Designing a minibinder against a universal stress protein

The target, a universal stress protein from a Saprospiraceae bacterium: MIHFNKILCPYDLSDYAEEAIKYAVKLSDKNTEIVLLNVIQLPYIIDPNGFTYYDLKVDELKNDFEKAMTEKVENLKVKFPNHNFSYSIEVGSNPADVVLNYQKKENFELIVIGSHGRKGISRLLMGSVAESIMRDADCPVLIIKSK

The 70-residue starting binder: DSEVEFEEVDENDPEFAELLKELKKEAKEIAEKLGDVEIAPLFKKDKDGNVLMVVIDENGELHPFVLKKQ

A model of the two together, with the target as the first chain:
Amino acid sequence: MIHFNKILCPYDLSDYAEEAIKYAVKLSDKNTEIVLLNVIQLPYIIDPNGFTYYDLKVDELKNDFEKAMTEKVENLKVKFPNHNFSYSIEVGSNPADVVLNYQKKENFELIVIGSHGRKGISRLLMGSVAESIMRDADCPVLIIKSK
Amino acid sequence: DSEVEFEEVDENDPEFAELLKELKKEAKEIAEKLGDVEIAPLFKKDKDGNVLMVVIDENGELHPFVLKKQ
Repeated sequence: MIHFNKILCPYDLSDYAEEAIKYAVKLSDKNTEIVLLNVIQLPYIIDPNGFTYYDLKVDELKNDFEKAMTEKVENLKVKFPNHNFSYSIEVGSNPADVVLNYQKKENFELIVIGSHGRKGISRLLMGSVAESIMRDADCPVLIIKSK
Repeated sequence: DSEVEFEEVDENDPEFAELLKELKKEAKEIAEKLGDVEIAPLFKKDKDGNVLMVVIDENGELHPFVLKKQ
């Protein structure tokens, strides 16, 4: 029987991400860590001195997302008391690269992500982030479509 | 959003046979845990950058596909 020690769920607060969590729960037990990864995507803005304004905004924005993600994880623990949830917040300009680097760094065994529907057995509609993750992940990727 | 089209692969193709066997086993075990006949596709990259996909149809049969690197 397959068992995952660590499952990564990229989480952007969308209905797609919510659906993916439901599947991750079904694939997990009390010995599985489910990590919700929120990626703060900031455009790069370079001033004439080579500094970027986003460094200051990142701290403030990160504090706001910390509060939201804490509440989300606490709600999940109530809804699924026999499962282990945590979150991480990472910053980067390319969300797919952030997810891929985090998966490798933390040795996740499965990525479960939500994306668009399917036009046939072999033809998929994907967002650019999900497609990039599917193409480059070092672990299996399960893509959950939402209707 | 974009459409991604995978090509059917012969499951005995020696280029993909070992990884595909592993991926099909994983897909079957995932489907058993999910309890769905039609599961979401499962993807895994090979050593050459090709992406293998396995889909389980309504009859429980596995269909392997590949997205070749261009």

The binder's first strand pairs with the target loop at S122 to M126, and its second pairs with the target strand at V141 to I143. Its helix lies against target M1, I2, Y23 and L27, while its last two strands reach target I121, M134 and R135. Every structure here is computed, and every gain, loss or neutral effect is an estimate rather than a measurement. Each mutant is compared with the template, the best design so far.

1. What is the predicted binding consequence of E3->A/L67->R? Decline. Binder A3 gives up the glutamate's salt bridge to target K119 and its contacts with R123 and L125. Binder R67 trades leucine's contact with target M134 for a salt bridge to E131, but sits near the like-charged R135. Either substitution could be responsible.

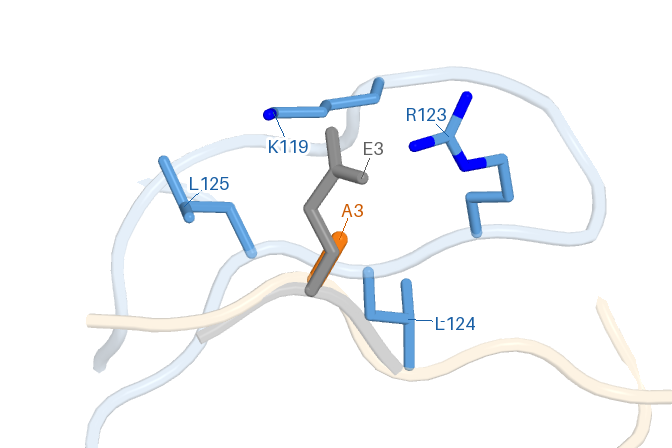
E3->A beside target K119, R123, L124 and L125, with the old side chain gray, the new one orange and target residues blue. In every panel, a dashed line is a polar contact in that particular model; the discussion ignores those that don't recur across predictions.

2. How is the computed favourability of binding affected by V4->I/V55->I? It goes down. In the binder's first strand, I4 still meets target L124, M126 and E131; in the third, I55 still touches target I121. The extra methyl groups may fit poorly, but the contacts neither explain the decline nor single out one substitution.

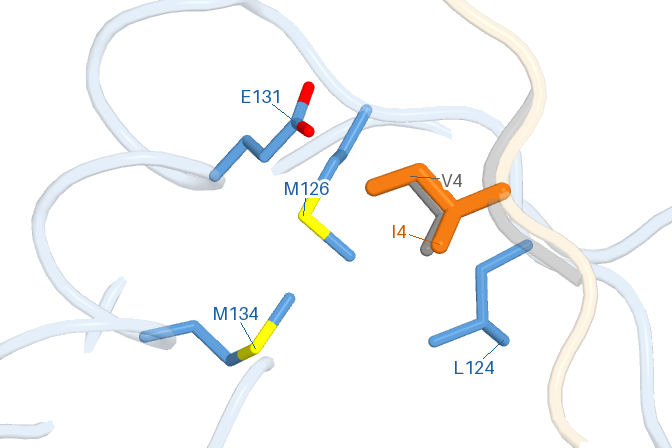
V4->I with target L124, M126, E131 and M134.

3. Is predicted binding increased, decreased or unchanged by E5->P? Decreased. This first-strand position loses its salt bridge to target R123, and proline only grazes target S122. Losing the charge may matter, as may placing a residue with no backbone NH within a strand.

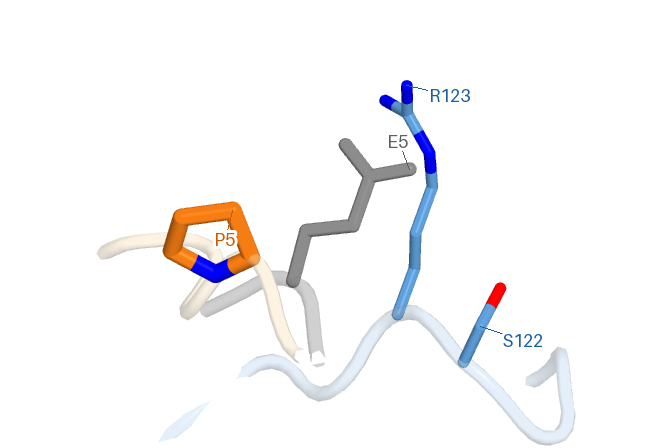
E5->P with target S122 and R123.

4. Is modelled binding preserved in the S2->V mutant? Yes, essentially. Binder position 2 keeps its backbone pairing with target M126. Serine's hydrogen bond to target E131 gives way to valine's contacts with S128 and E131, apparently an even trade. The template keeps serine.

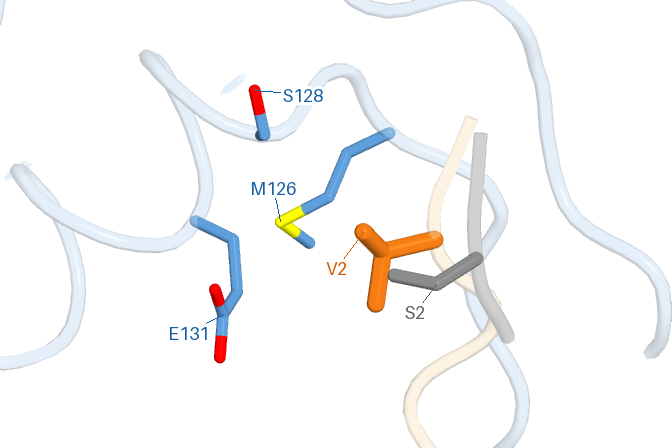
S2->V with target M126, S128 and E131.

5. What does V4->Y do to the predicted strength of the complex? It weakens it greatly. Binder V4 fits against target M126 and E131 while its backbone pairs with L124. The mutant cannot be placed reliably on the target, so its contacts are unknown. A large aromatic ring probably does not fit here.

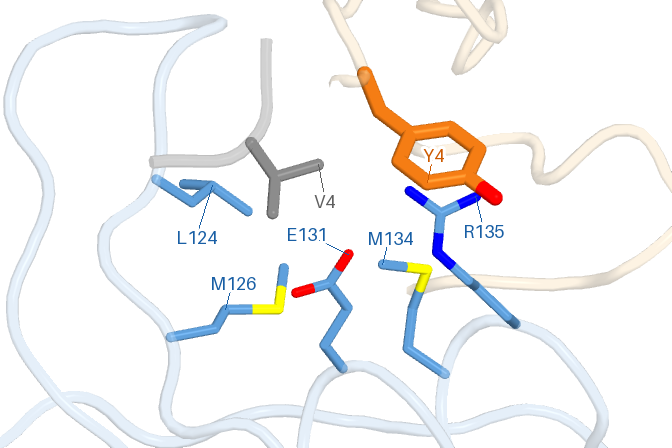
V4->Y laid onto the earlier design's pose, with target L124, M126, E131, M134 and R135.

6. What verdict describes the expected effect of E26->M on binding? Improvement. In the binder's helix, glutamate touches target I2, whereas methionine reaches both I2 and P140. A flexible, uncharged side chain plausibly suits these nonpolar neighbours better. This mutant becomes the template.

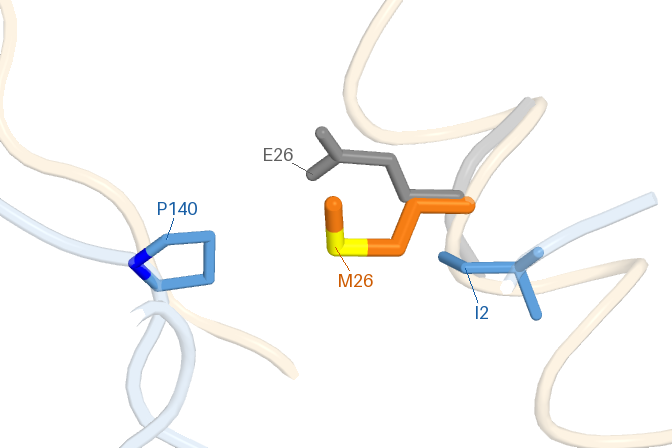
E26->M with target I2 and P140.

7. How does K45->R affect the computed favourability of binding? It is essentially unaffected. At the end of the binder's second strand, arginine keeps the salt bridge to target D138 and the contact with D136, but loses the hydrogen bond to the D136 backbone. Either positive residue seems to serve, and lysine stays.

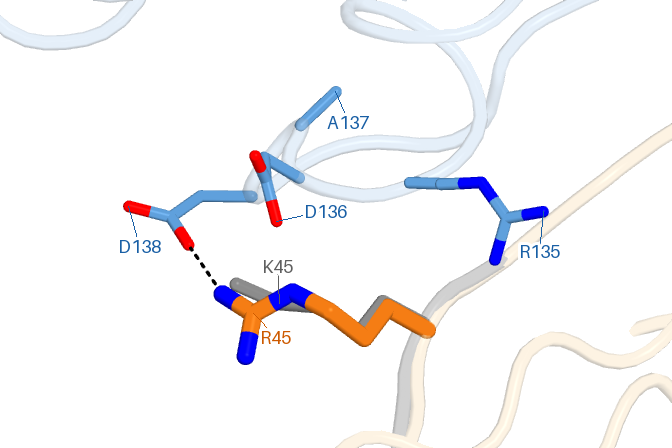
K45->R with target R135, D136, A137 and D138.

8. Does S2->V/L34->I increase predicted binding, decrease it or leave it unchanged? It increases it. Binder V2 again swaps a hydrogen bond to target E131 for a close contact. On the helix, binder I34 meets target Y23, K26 and L27, just as leucine does. The earlier neutrality of S2->V points toward I34 or the combination, but L34->I is never tested alone and the contacts do not explain the gain. Both substitutions enter the template.

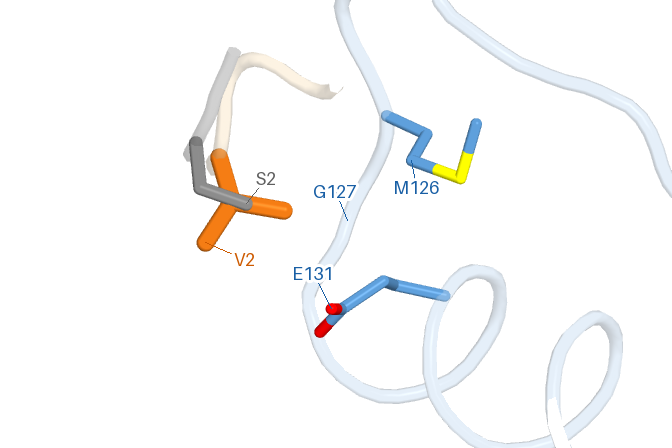
S2->V with target M126, G127 and E131.

9. Does the P41->L mutant preserve modelled binding? It preserves and improves it. In the binder's second strand, leucine keeps the backbone pairing and side-chain contact with target I143 and also reaches L124. It probably fills this hydrophobic space better, and it supplies the backbone NH that proline lacks. L41 joins the template.

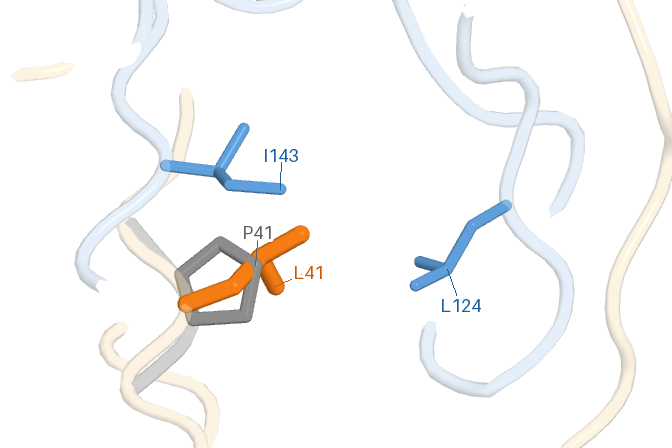
P41->L with target L124 and I143.

10. What does E38->D/K44->M do to the complex's expected strength? Nothing notable. Both lie in the binder's second strand. D38 loses the backbone pairing with target K145 and only brushes K145 to K147. M44 stays against target P140 but loses a hydrogen bond to the D138 backbone. These losses appear tolerable, and the template is unchanged.

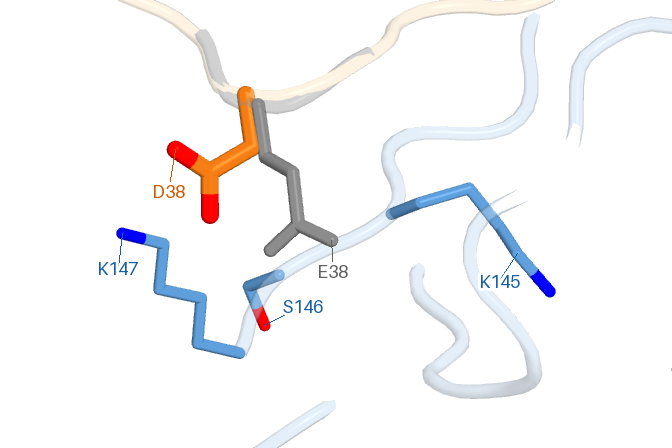
E38->D with target K145, S146 and K147.

11. What change in binding is predicted for E8->P? None. Neither residue makes a lasting contact with the target from this first-strand position. That may be why proline is tolerated here, unlike at binder position 5. The template keeps E8.

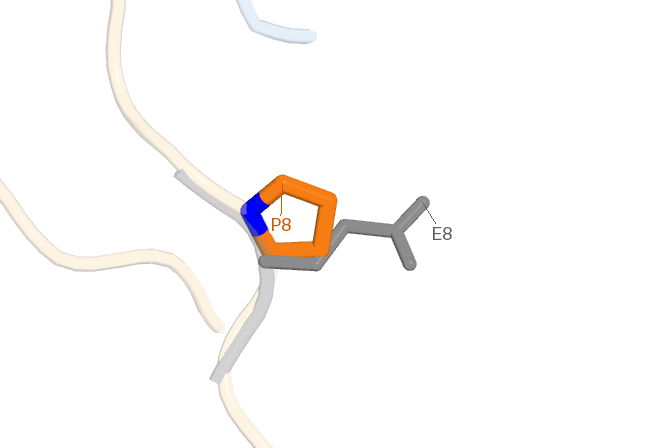
E8->P, with no target residue close enough to be drawn.

12. What happens to the computed favourability of binding with F65->H? It goes down. From the binder's fourth strand, F65 rests against target I121 and S122, while the smaller, more polar histidine holds neither. Binder F6 also loses target M134, and binder F43 loses target L124, suggesting that F65 supports a wider hydrophobic cluster.

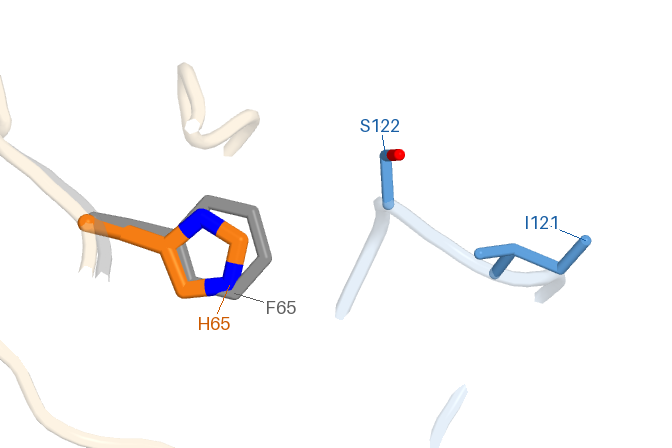
F65->H with target I121 and S122.

13. Is predicted binding increased, decreased or unchanged by I39->L? Unchanged. In the binder's second strand, leucine keeps the backbone pairing with target K145 and the contact with R118, and adds one with G117. Either branching pattern seems to fit, and isoleucine stays.

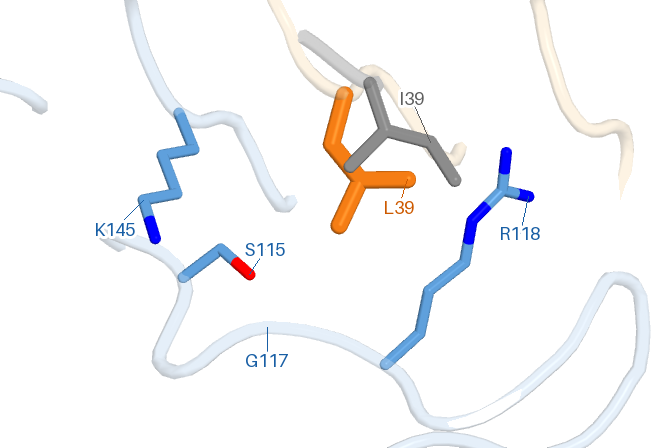
I39->L with target S115, G117, R118 and K145.

14. Is modelled binding preserved with D36->E? Yes, at about the same level. This binder loop residue already touches target K147, and the longer glutamate adds a salt bridge to it. An ion pair with a probably mobile terminal lysine may be worth little. The template keeps D36.

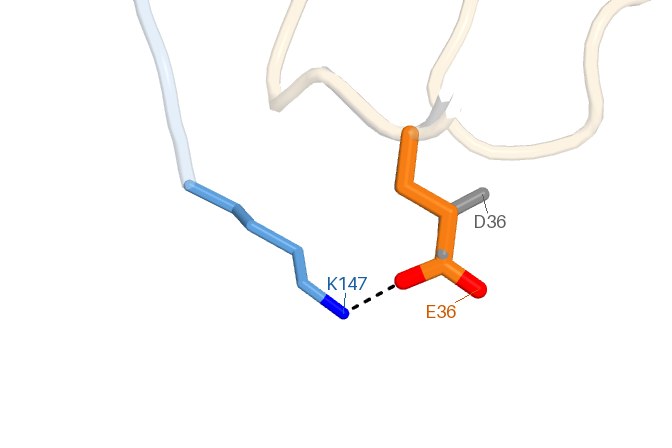
D36->E with target K147.

15. What does D1->S/I39->L do to the predicted strength of the complex? Little or nothing. At the binder's N-terminus, serine gives up aspartate's hydrogen bond to target H116 and touches L125 instead. Binder L39 still meets target R118 and K145. As I39->L is also neutral alone, the H116 bond looks dispensable. Neither substitution is kept.

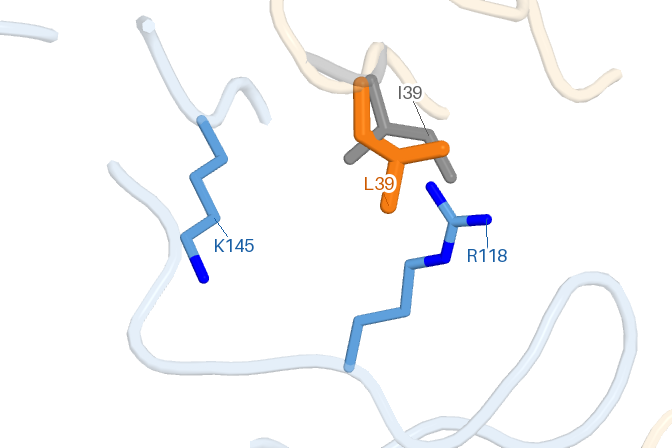
I39->L with target R118 and K145.

16. Which word sums up the expected binding consequence of F65->I? Decline. Like histidine, isoleucine loses hold of target I121 and S122, and binder F6 and F43 again lose target M134 and L124, respectively. Isoleucine is hydrophobic and histidine aromatic, so neither property alone seems enough. The position probably needs phenylalanine's broad, nonpolar ring.

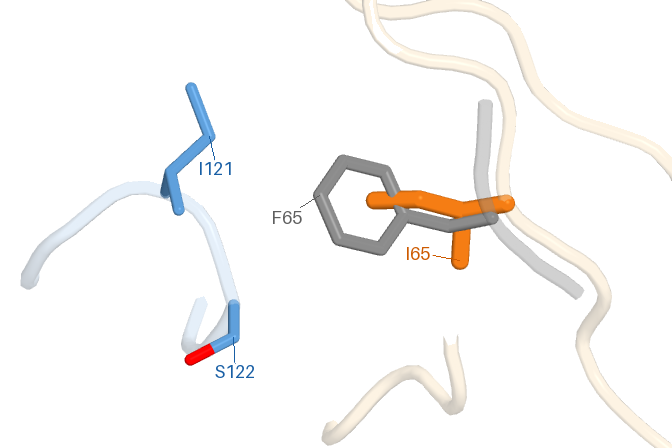
F65->I with target I121 and S122.

17. How is the computed favourability of binding affected by E38->D alone? It stays about the same. Here binder D38 keeps the backbone pairing with target K145, touches K145 and K147, and adds a salt bridge to R118. Binder E5 meanwhile loses its bridge to target R123, possibly offsetting that addition. The template keeps E38.

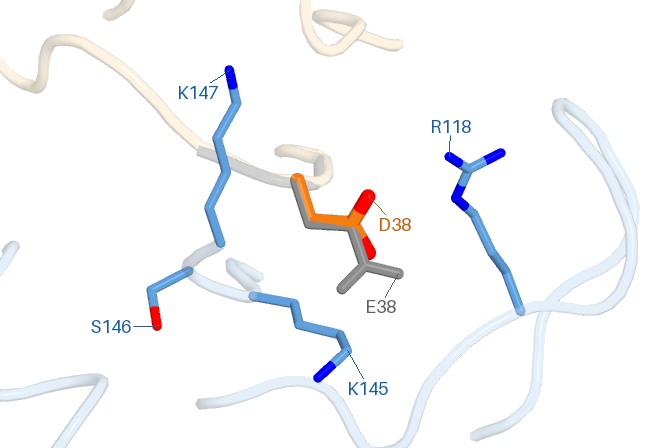
E38->D with target R118, K145, S146 and K147.

18. Does E3->D leave predicted binding increased, decreased or unchanged? Unchanged. Binder D3 keeps salt bridges to target K119 and R123 but no longer reaches L125, and binder E5 loses its bridge to target R123. Either acid appears to suit this basic patch. The template keeps E3.

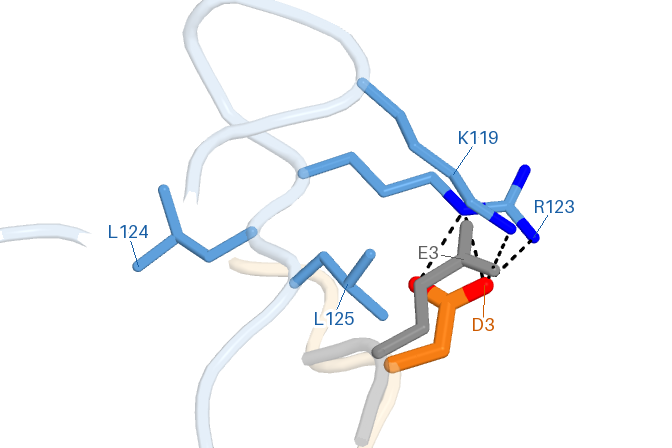
E3->D with target K119, R123, L124 and L125.

The best design overall carries S2->V/E26->M/L34->I/P41->L. It is predicted to bind far better than the starting binder, and its interface is modelled with confidence.

Its sequence: DVEVEFEEVDENDPEFAELLKELKKMAKEIAEKIGDVEIALLFKKDKDGNVLMVVIDENGELHPFVLKKQ

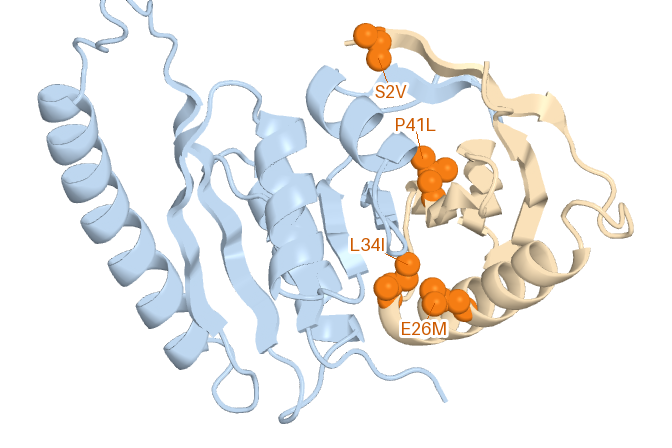
The whole final complex, with the target pale blue, the binder pale orange and side chains that differ from the start as orange spheres.

The predictions favor a binder that pairs two strands with this target, one along target S122 to M126 and the other along target V141 to K145, and covers the nearby hydrophobic surface. Binder F6, L41 and F43 gather around target L124, I143 and M134. Leucine is preferred to proline at binder position 41, and phenylalanine to histidine or isoleucine at 65, beside target I121. On the binder's helix, methionine at 26 suits target I2 and P140, while isoleucine at 34 is favored in company with V2.

Charged positions look more forgiving. The models accept either acid at binder position 3, facing target K119 and R123, and either lysine or arginine at 45, facing target D138. Extra salt bridges from binder 36 or 38 bring no predicted gain.

Above all, the predictions favor keeping a small valine at binder position 4 and avoiding tyrosine there. They also argue against proline at 5, against enlarging both 4 and 55 to isoleucine, and against combining alanine at 3 with arginine at 67.